User: The target is serine acetyltransferase from Bacteroidota: MIRNKVDYKYYLAEDLKRYHVRFIDRFIFSENYQTLKYLRVLRRLEYLTNIKKNIFRKIEYYYAFWNYRRLCFRTKMRIGINTCGPGLYIPHIGFLIVVARSRVGKNCIITPGVVIGTKHTFDNVPTIGDNVEIALGAKIIGKVSIGNNVIIAPNSVVVKDIPDNCVVSGIPAKIIKKDGMKVNFN

The starting minibinder is: SNFFRKMSRKNKKIYLIIQMIIHFFLGDDDLFSDYFMIFMDYLSSDPDEDEDADDFFDMLVDN

Predicted starting complex, target first:
Amino acid sequence: MIRNKVDYKYYLAEDLKRYHVRFIDRFIFSENYQTLKYLRVLRRLEYLTNIKKNIFRKIEYYYAFWNYRRLCFRTKMRIGINTCGPGLYIPHIGFLIVVARSRVGKNCIITPGVVIGTKHTFDNVPTIGDNVEIALGAKIIGKVSIGNNVIIAPNSVVVKDIPDNCVVSGIPAKIIKKDGMKVNFN
Amino acid sequence: SNFFRKMSRKNKKIYLIIQMIIHFFLGDDDLFSDYFMIFMDYLSSDPDEDEDADDFFDMLVDN
């Protein structure tokens, strides 16, 4: 969570490492520029949300919220404030949802069509570890814990806990690799 | 860029205001928001913390 300016600078730096964006990319409609711009606006809003604000910071907060909503509309991306850790990589513009109150660790990848969502109530949200790759169209729904170093295959539907160091696939998702070794459960 | 870091604090504020005005009238909300954010840091921060605004300029405008 971004709680102060030190955290804010750290999150920006870690996020930027994931992107290869040049100044000219803002003029050629680069997808990496667009997703990075969305993320920078989100991080500023997270920072402004979590600090004590004088009148100037309050004015900036309302502008940042408007700007975040503008970019949500433009990109069709909706990532809840204070959900994702540093080093978040979003390689493509496209519909995605990370529900409020969910937790996503550091150095994760989220791709188009992904939904990290509730089941039944607001508090039934996923908790996702570090270094998780969530491939195109995957759904992670309800109060599930996903460990570190997990790969979730495209269009998988995750409704059960996943331990560290797994690759999962299918509807419902099943472990197909663990600790780098193929699993022959099905 | 390095040119912004070399400016006096007064000239940095003037430059940022000019950029905000230009991009407001061009309808470029992305660049306006970048310059607005940096400007608000200069308004809200201790003058001894100007390096933070310089770092943000490099992160947001030069990248």
């Amino acid at each position: 969570m971004i709680r102060n300016k030190v955290d804010y600078k750290y999150y920006l730096a870690e996020d930027l490492k994931r992107y290869h964006v040049r100044f000219i990319d803002r003029f050629i409609f680069s997808e990496n520029y667009q997703t990075l711009k969305y993320l920078r606006v989100l991080r500023r809003l997270e920072y402004l949300t979590n600090i004590k604000k004088n009148i100037f910071r309050k004015i900036e907060y309302y502008y940042a919220f408007w700007n975040y909503r503008r970019l949500c509309f433009r990109t069709k991306m909706r990532i809840g404030i204070n959900t994702c850790g540093p080093g978040l990589y979003i390689p493509h513009i496209g519909f995605l949802i990370v529900v409020a109150r969910s937790r996503v660790g550091k150095n994760c990848i989220i791709t188009p069509g992904v939904v990290i969502g509730t089941k039944h109530t607001f508090d039934n949200v996923p908790t996702i570890g570090d270094n998780v790759e969530i491939a195109l169209g995957a759904k992670i729904i309800g109060k599930v814990s996903i460990g570190n170093n997990v790969i979730i295959a495209p269009n998988s539907v995750v409704v059960k806990d996943i331990p560290d160091n797994c690759v999962v696939s299918g509807i419902p998702a099943k472990i197909i690799k663990k600790d780098g070794m193929k699993v022959n459960f099905n | 860029s390095n040119f912004f870091r070399k400016m006096s604090r007064k000239n940095k504020k003037i430059y940022l205001i000019i950029q905000m005005i230009i991009h407001f009238f061009l309808g470029d909300d992305d660049l306006f928001s970048d310059y607005f954010m940096i400007f608000m840091d200069y308004l809200s921060s201790d003058p001894d913390e100007d390096e933070d605004a310089d770092d943000f300029f490099d992160m947001l405008v030069d990248n």

Every structure and effect on binding described here comes from calculation, not experiment. How does the first candidate, L60Q, fare?

Reply: Binder L60, in helix 4, rests against target R40 and forms a backbone hydrogen bond with it. The mutation gives a predicted loss, so the starting design remains the parent sequence. No reliable pose emerges, but glutamine may be a poorer partner for the nonpolar stretch of the arginine side chain.

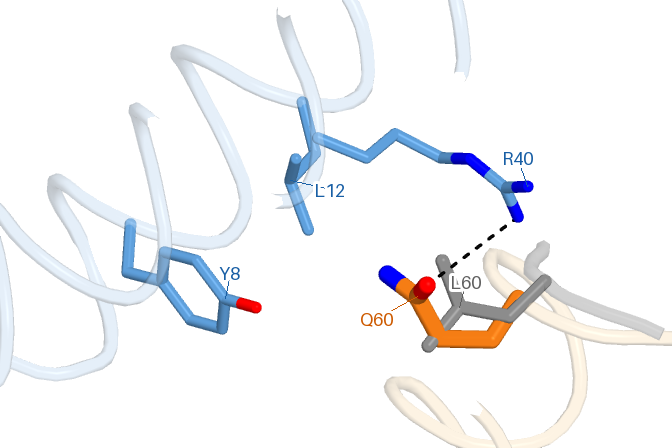
Binder L60Q near target Y8, L12 and R40, with the old side chain gray, the new one orange and target residues blue. In every panel, a dashed line is a polar contact in that particular model; the description keeps to bonds found in a majority of the models.

User: What about F36M with D55G?

Reply: Binder F36, in helix 3, lies against target E60 and Y63, while D55, in helix 4, forms a salt bridge with target K9. This candidate ranks lower and is set aside. Its placement is uncertain; losing the aromatic ring or loosening the helix with glycine could each contribute.

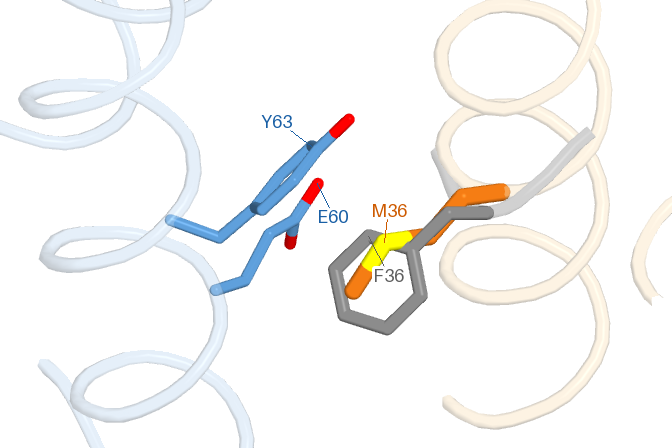
Binder F36M beside target E60 and Y63.

User: What happens with F32I and D41L?

Reply: In binder helix 3, F32 touches target Y63, and D41 forms salt bridges with target R44 and R57. The calculation strongly disfavors the pair. It yields no dependable geometry. Leucine cannot balance the arginines' charge, a plausible cost, although F32I may share responsibility.

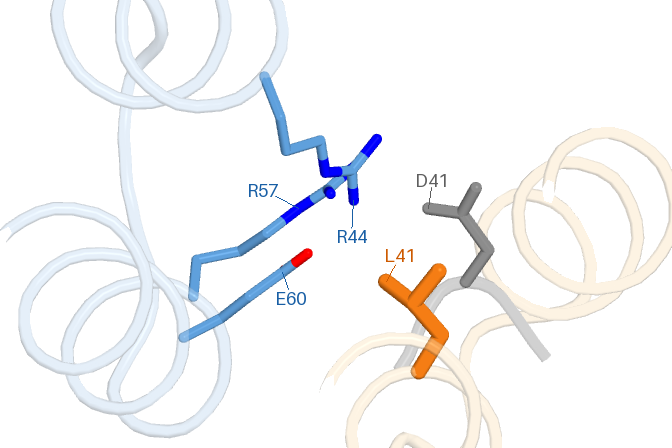
Binder D41L among target R44, R57 and E60.

User: And S44E together with N63W?

Reply: Binder S44, in helix 3, contacts target R57, while the terminal loop residue N63 only grazes target V21, R22 and F23. The ranking is essentially unchanged, and neither mutation is kept. E44 retains the R57 contact and hydrogen-bonds to target N54, W63 lies against target V21, Y33 and R40, and binder D55 adds packing against target K9. The contacts do not explain the lack of benefit.

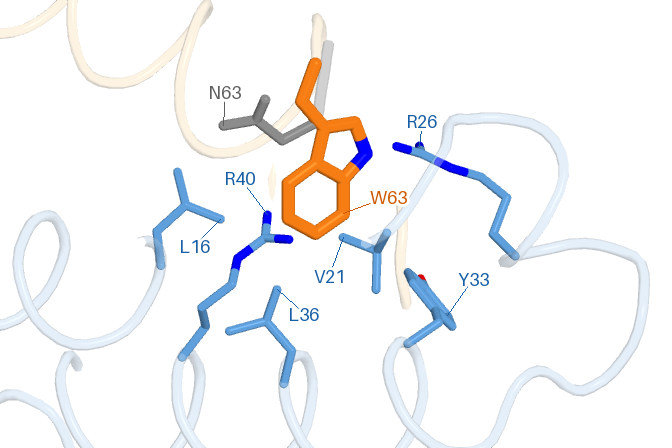
Binder N63W with target residues including V21, Y33 and R40.

User: What does F32K do alone?

Reply: It replaces the binder ring that meets target Y63. The modelled interface deteriorates. The lysine cannot be placed reliably, but a flexible, charged chain is probably a poor substitute for an aromatic surface against tyrosine.

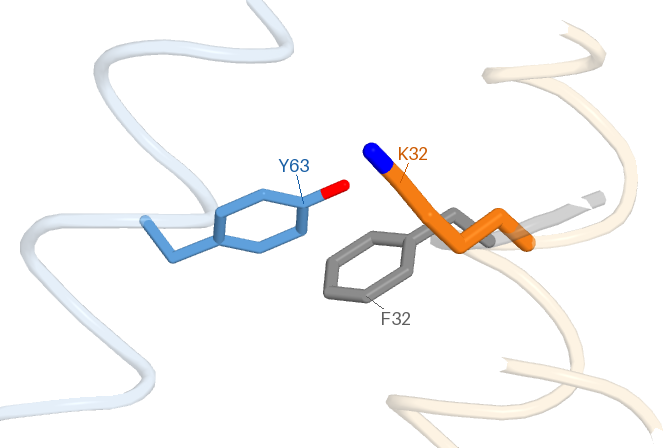
Binder F32K next to target Y63.

User: How do D29L and M37T compare with the parent sequence?

Reply: Both sit in binder helix 3, where D29 leans on target R70 and M37 on target R44. The result is a predicted gain, and both enter the parent sequence. L29 reaches target W66 as well as R70, while T37 still meets R44. Elsewhere, binder D41 gains a salt bridge to target K5, binder D55 and M59 settle against target K9, and binder F56 leaves target L12. Leucine covering the tryptophan is a plausible hydrophobic benefit, though neither mutation is tested alone.

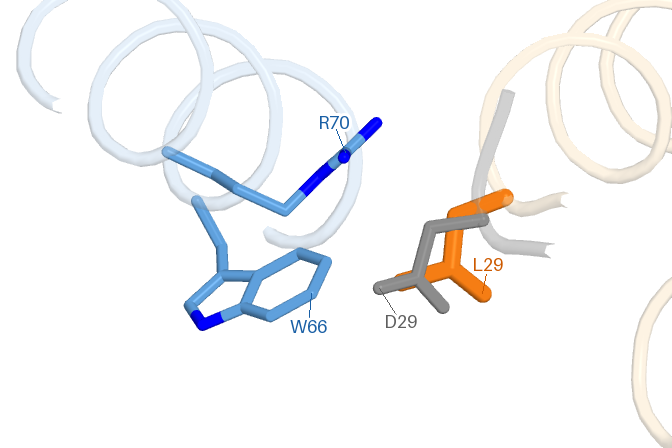
Binder D29L beside target W66 and R70.

User: What follows from D30E plus M40H?

Reply: In helix 3, binder D30 forms salt bridges with target R70 and R74 and meets target K37 through packing and a backbone hydrogen bond. Binder M40 lies against target F56 and E60. This candidate ranks far lower and is dropped. With no trustworthy pose, the cause is open: glutamate may carry the charge too far out, or histidine may fit poorly where methionine lies.

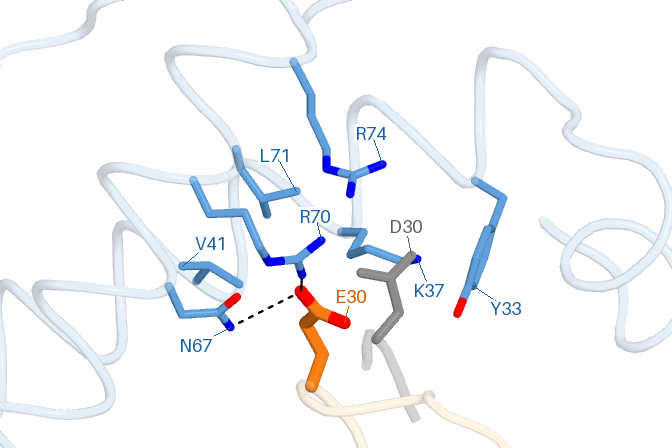
Binder D30E with target neighbours including K37, R70 and R74.

User: What about D30W and E49L?

Reply: Binder D30 engages target K37, R70 and R74, and E49, in helix 4, pairs with target K5. The predicted loss is large. The binding geometry is unresolved, but both mutations remove negative charge facing basic residues, and the bulky tryptophan may also crowd its site.

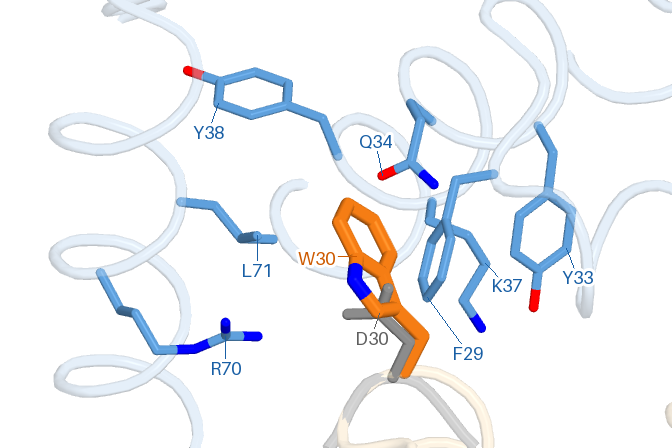
Binder D30W with target residues including Y33, K37 and R70.

User: How does M40N with V61D fare?

Reply: Binder M40 contacts target F56 and E60, while V61, in helix 4, has a backbone hydrogen bond with target R26. The pair is heavily disfavored by the calculation. No clear arrangement emerges. Short, polar asparagine probably covers the target's phenylalanine poorly, though its effect cannot be separated from that of V61D.

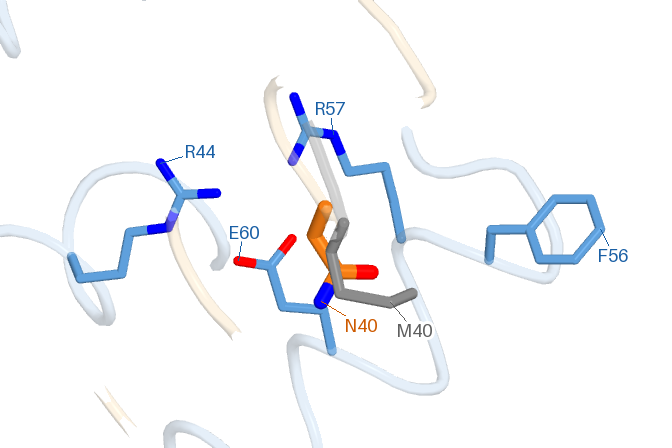
Binder M40N near target R44, F56, R57 and E60.

User: And M40V by itself?

Reply: This puts a smaller hydrophobic residue in place of the methionine facing target F56 and E60. It ranks lower than the parent sequence. V40 touches the same partners, but binder M59 loses its contact with target K9, and binder N63 its hydrogen bond to target R40. Methionine's length and flexibility may matter here, which would also fit the histidine and asparagine candidates.

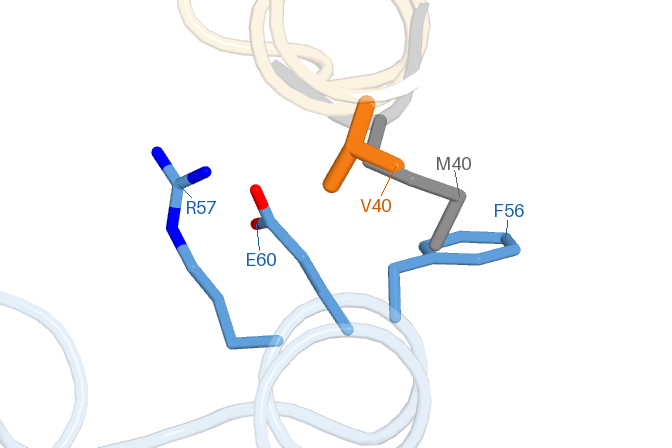
Binder M40V beside target F56, R57 and E60.

User: What does S33N change?

Reply: In the current parent sequence, S33 in helix 3 sits against target Y63 and hydrogen-bonds to both Y63 and N67. The mutation brings a predicted loss. N33 keeps only the bond to N67, while binder L29 parts from target W66 and binder N63 loses its bond to target R40. The site seems to suit a compact hydroxyl better than a larger amide.

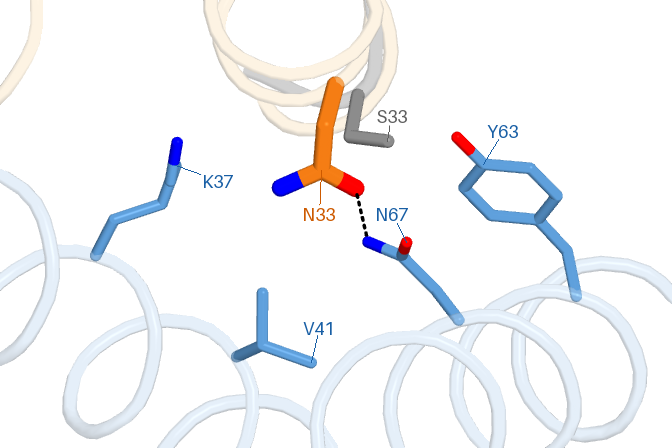
Binder S33N among target K37, V41, Y63 and N67.

User: What happens when S44N and F56L are combined?

Reply: Binder S44 touches and hydrogen-bonds to target R57, and the binder's F56, in helix 4, rests on target Y8 and K9. The modelled interface improves, so both mutations are carried forward. N44 stays against R57 and hydrogen-bonds to target N54, while L56 contacts only Y8. Binder D41 and D52 lose salt bridges to target K5, and binder D55 loses packing against K9. The N54 bond may help, but it also appears in the S44E candidate without a gain, so the contacts leave the cause unclear.

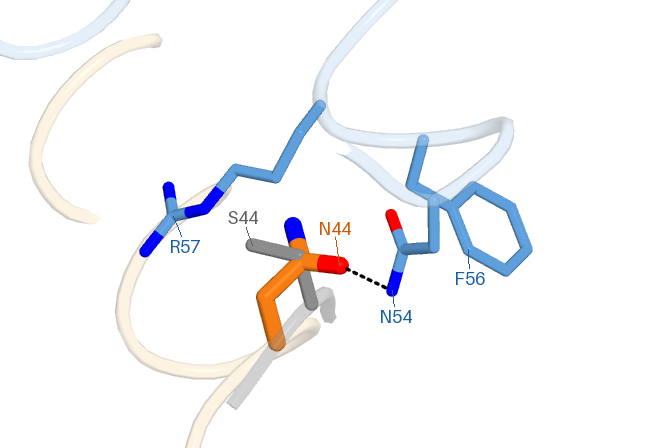
Binder S44N near target N54, F56 and R57.

User: How about D55Q?

Reply: Binder D55 forms a salt bridge with target K9. The candidate ranks about level with the parent sequence, which stays as it is. Q55 hydrogen-bonds to the same lysine, suggesting that a neutral polar partner can serve here.

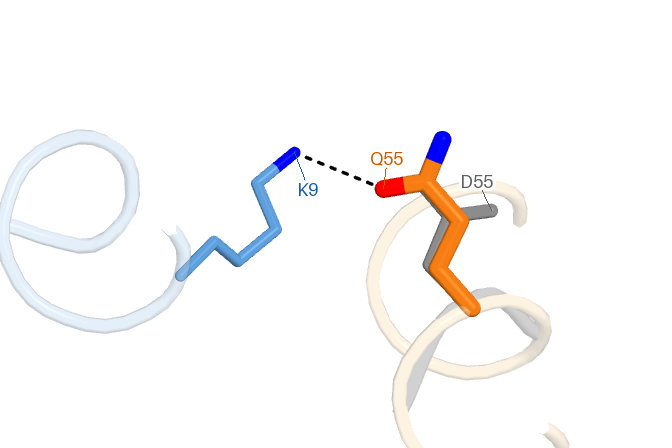
Binder D55Q beside target K9.

User: What is the effect of A53N?

Reply: Binder A53, in helix 4, has no consistent contact with the target. The mutation is favored by the calculation and joins the parent sequence. N53 hydrogen-bonds to target K5. Binder D41 also regains its salt bridge to K5, binder T37 adds a backbone hydrogen bond with target R44, and binder D55 again lies against target K9. The amide probably helps by giving K5 an acceptor that alanine's side chain lacks, perhaps steadying the lysine near D41.

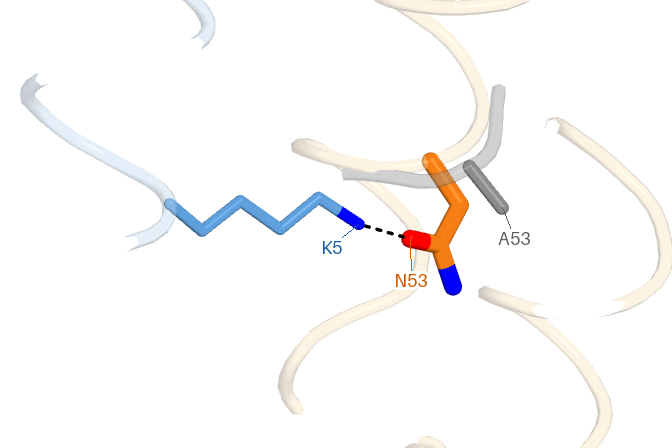
Binder A53N next to target K5.

User: And V61I?

Reply: Binder V61 now only brushes target F23 and R26. The prediction hardly moves, and valine stays. I61 is just as peripheral, so the extra carbon apparently finds little to cover.

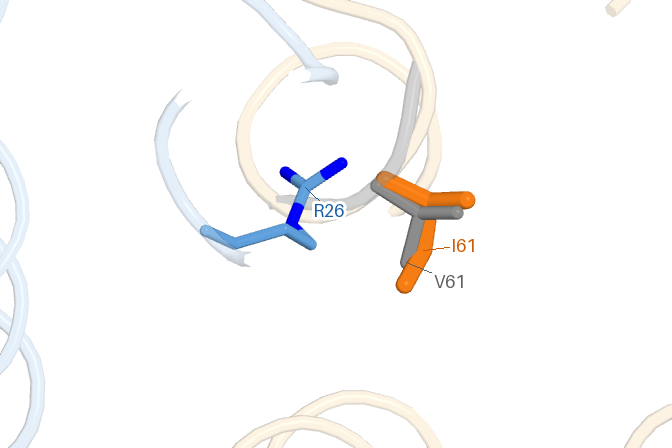
Binder V61I near target R26.

User: What about D55Q paired with L60D?

Reply: Binder D55 packs and forms a salt bridge with target K9, and binder L60 leans on target R40. The calculation disfavors this candidate. Q55 hydrogen-bonds to K9, while D60 makes a backbone hydrogen bond with R40 but loses the packing. Target K5 exchanges its contacts with binder D41 and D52 for a salt bridge with E49; binder L56 reaches K9, and D41 no longer sits close to the like-charged target E60. Since D55Q alone is neutral in the previous parent sequence, L60D is the likelier cause. Together with L60Q, this suggests a preference for nonpolar packing even beside an arginine.

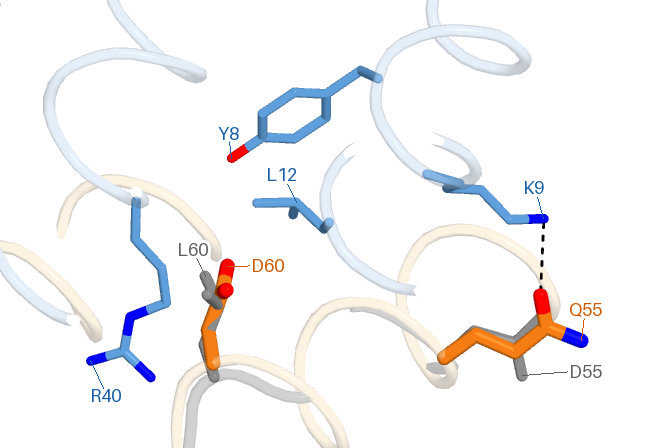
Binder L60D and D55Q with target Y8, K9, L12 and R40.

User: How does D41S fare?

Reply: Binder D41 forms salt bridges with target K5, R44 and R57, although it lies near the negative target E60. The modelled interface deteriorates sharply. S41 makes only a hydrogen bond to R44, and binder T37 loses its backbone bond there. New contacts from binder E49, L60 and N63 to target K5, R40 and L16, respectively, do not compensate. Negative charge within this basic cluster appears to outweigh any repulsion from E60, consistent with the D41L candidate.

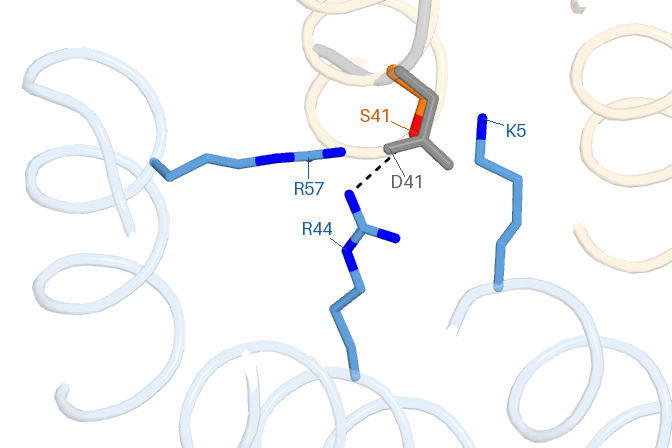
Binder D41S among target K5, R44 and R57.

User: What do L29Y and M59D do together?

Reply: Binder L29 covers target W66 and R70. M59, in helix 4, lies across target K9, L12 and A13 and has a backbone hydrogen bond with target R40. A large predicted loss follows, and neither mutation is kept. Y29 merely skims target Y63 and R70, D59 retains only the backbone bond, and binder D52 loses packing against target K5. Both mutated sites give up hydrophobic contact, so either could be responsible.

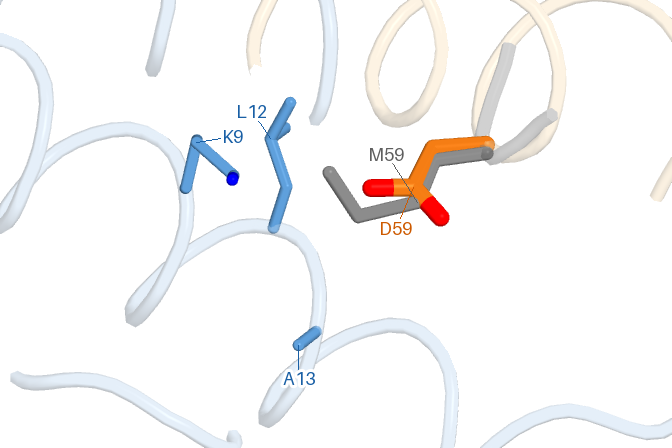
Binder M59D beside target K9, L12 and A13.

User: Which sequence ranks highest overall?

Reply: The one carrying D29L, M37T, S44N, A53N and F56L ranks far above the start, and its interface is predicted with confidence: SNFFRKMSRKNKKIYLIIQMIIHFFLGDLDLFSDYFTIFMDYLNSDPDEDEDNDDLFDMLVDN

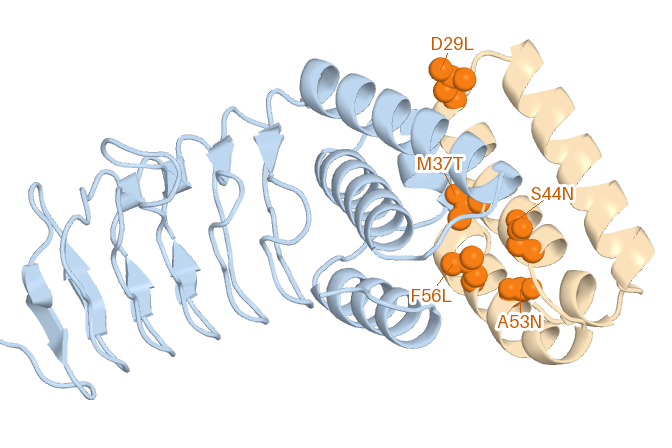
The whole final complex, with the target pale blue, the binder pale orange and side chains that differ from the start as orange spheres.

User: What does this target want from a binder?

Reply: The predictions favor acidic side chains facing the target's basic clusters, with hydrophobic packing alongside. In binder helix 3, the clearest case is D41, facing target K5, R44 and R57. Binder D30 plays a similar role at target R70 and R74, though its evidence comes from paired mutations. Single mutations support an aromatic F32 and a small, hydrogen-bonding S33 at target Y63, and a long, nonpolar M40 at target F56. Binder L29, F36, T37 and N44 are favored too, but are assessed only in combinations.

In helix 4, the calculation favors a hydrogen-bond acceptor at 53 for target K5, leucine at 60 against target R40, and probably methionine at 59 over target L12 and A13. Binder L56 is supported only alongside N44, while position 55 tolerates glutamine and 61 isoleucine.

The predictions argue against removing the charge at 41, enlarging S33 to asparagine, shortening M40, or putting polar residues at the nonpolar packing positions. A nearby arginine does not always call for an acid, and extra contacts do not always bring a predicted gain.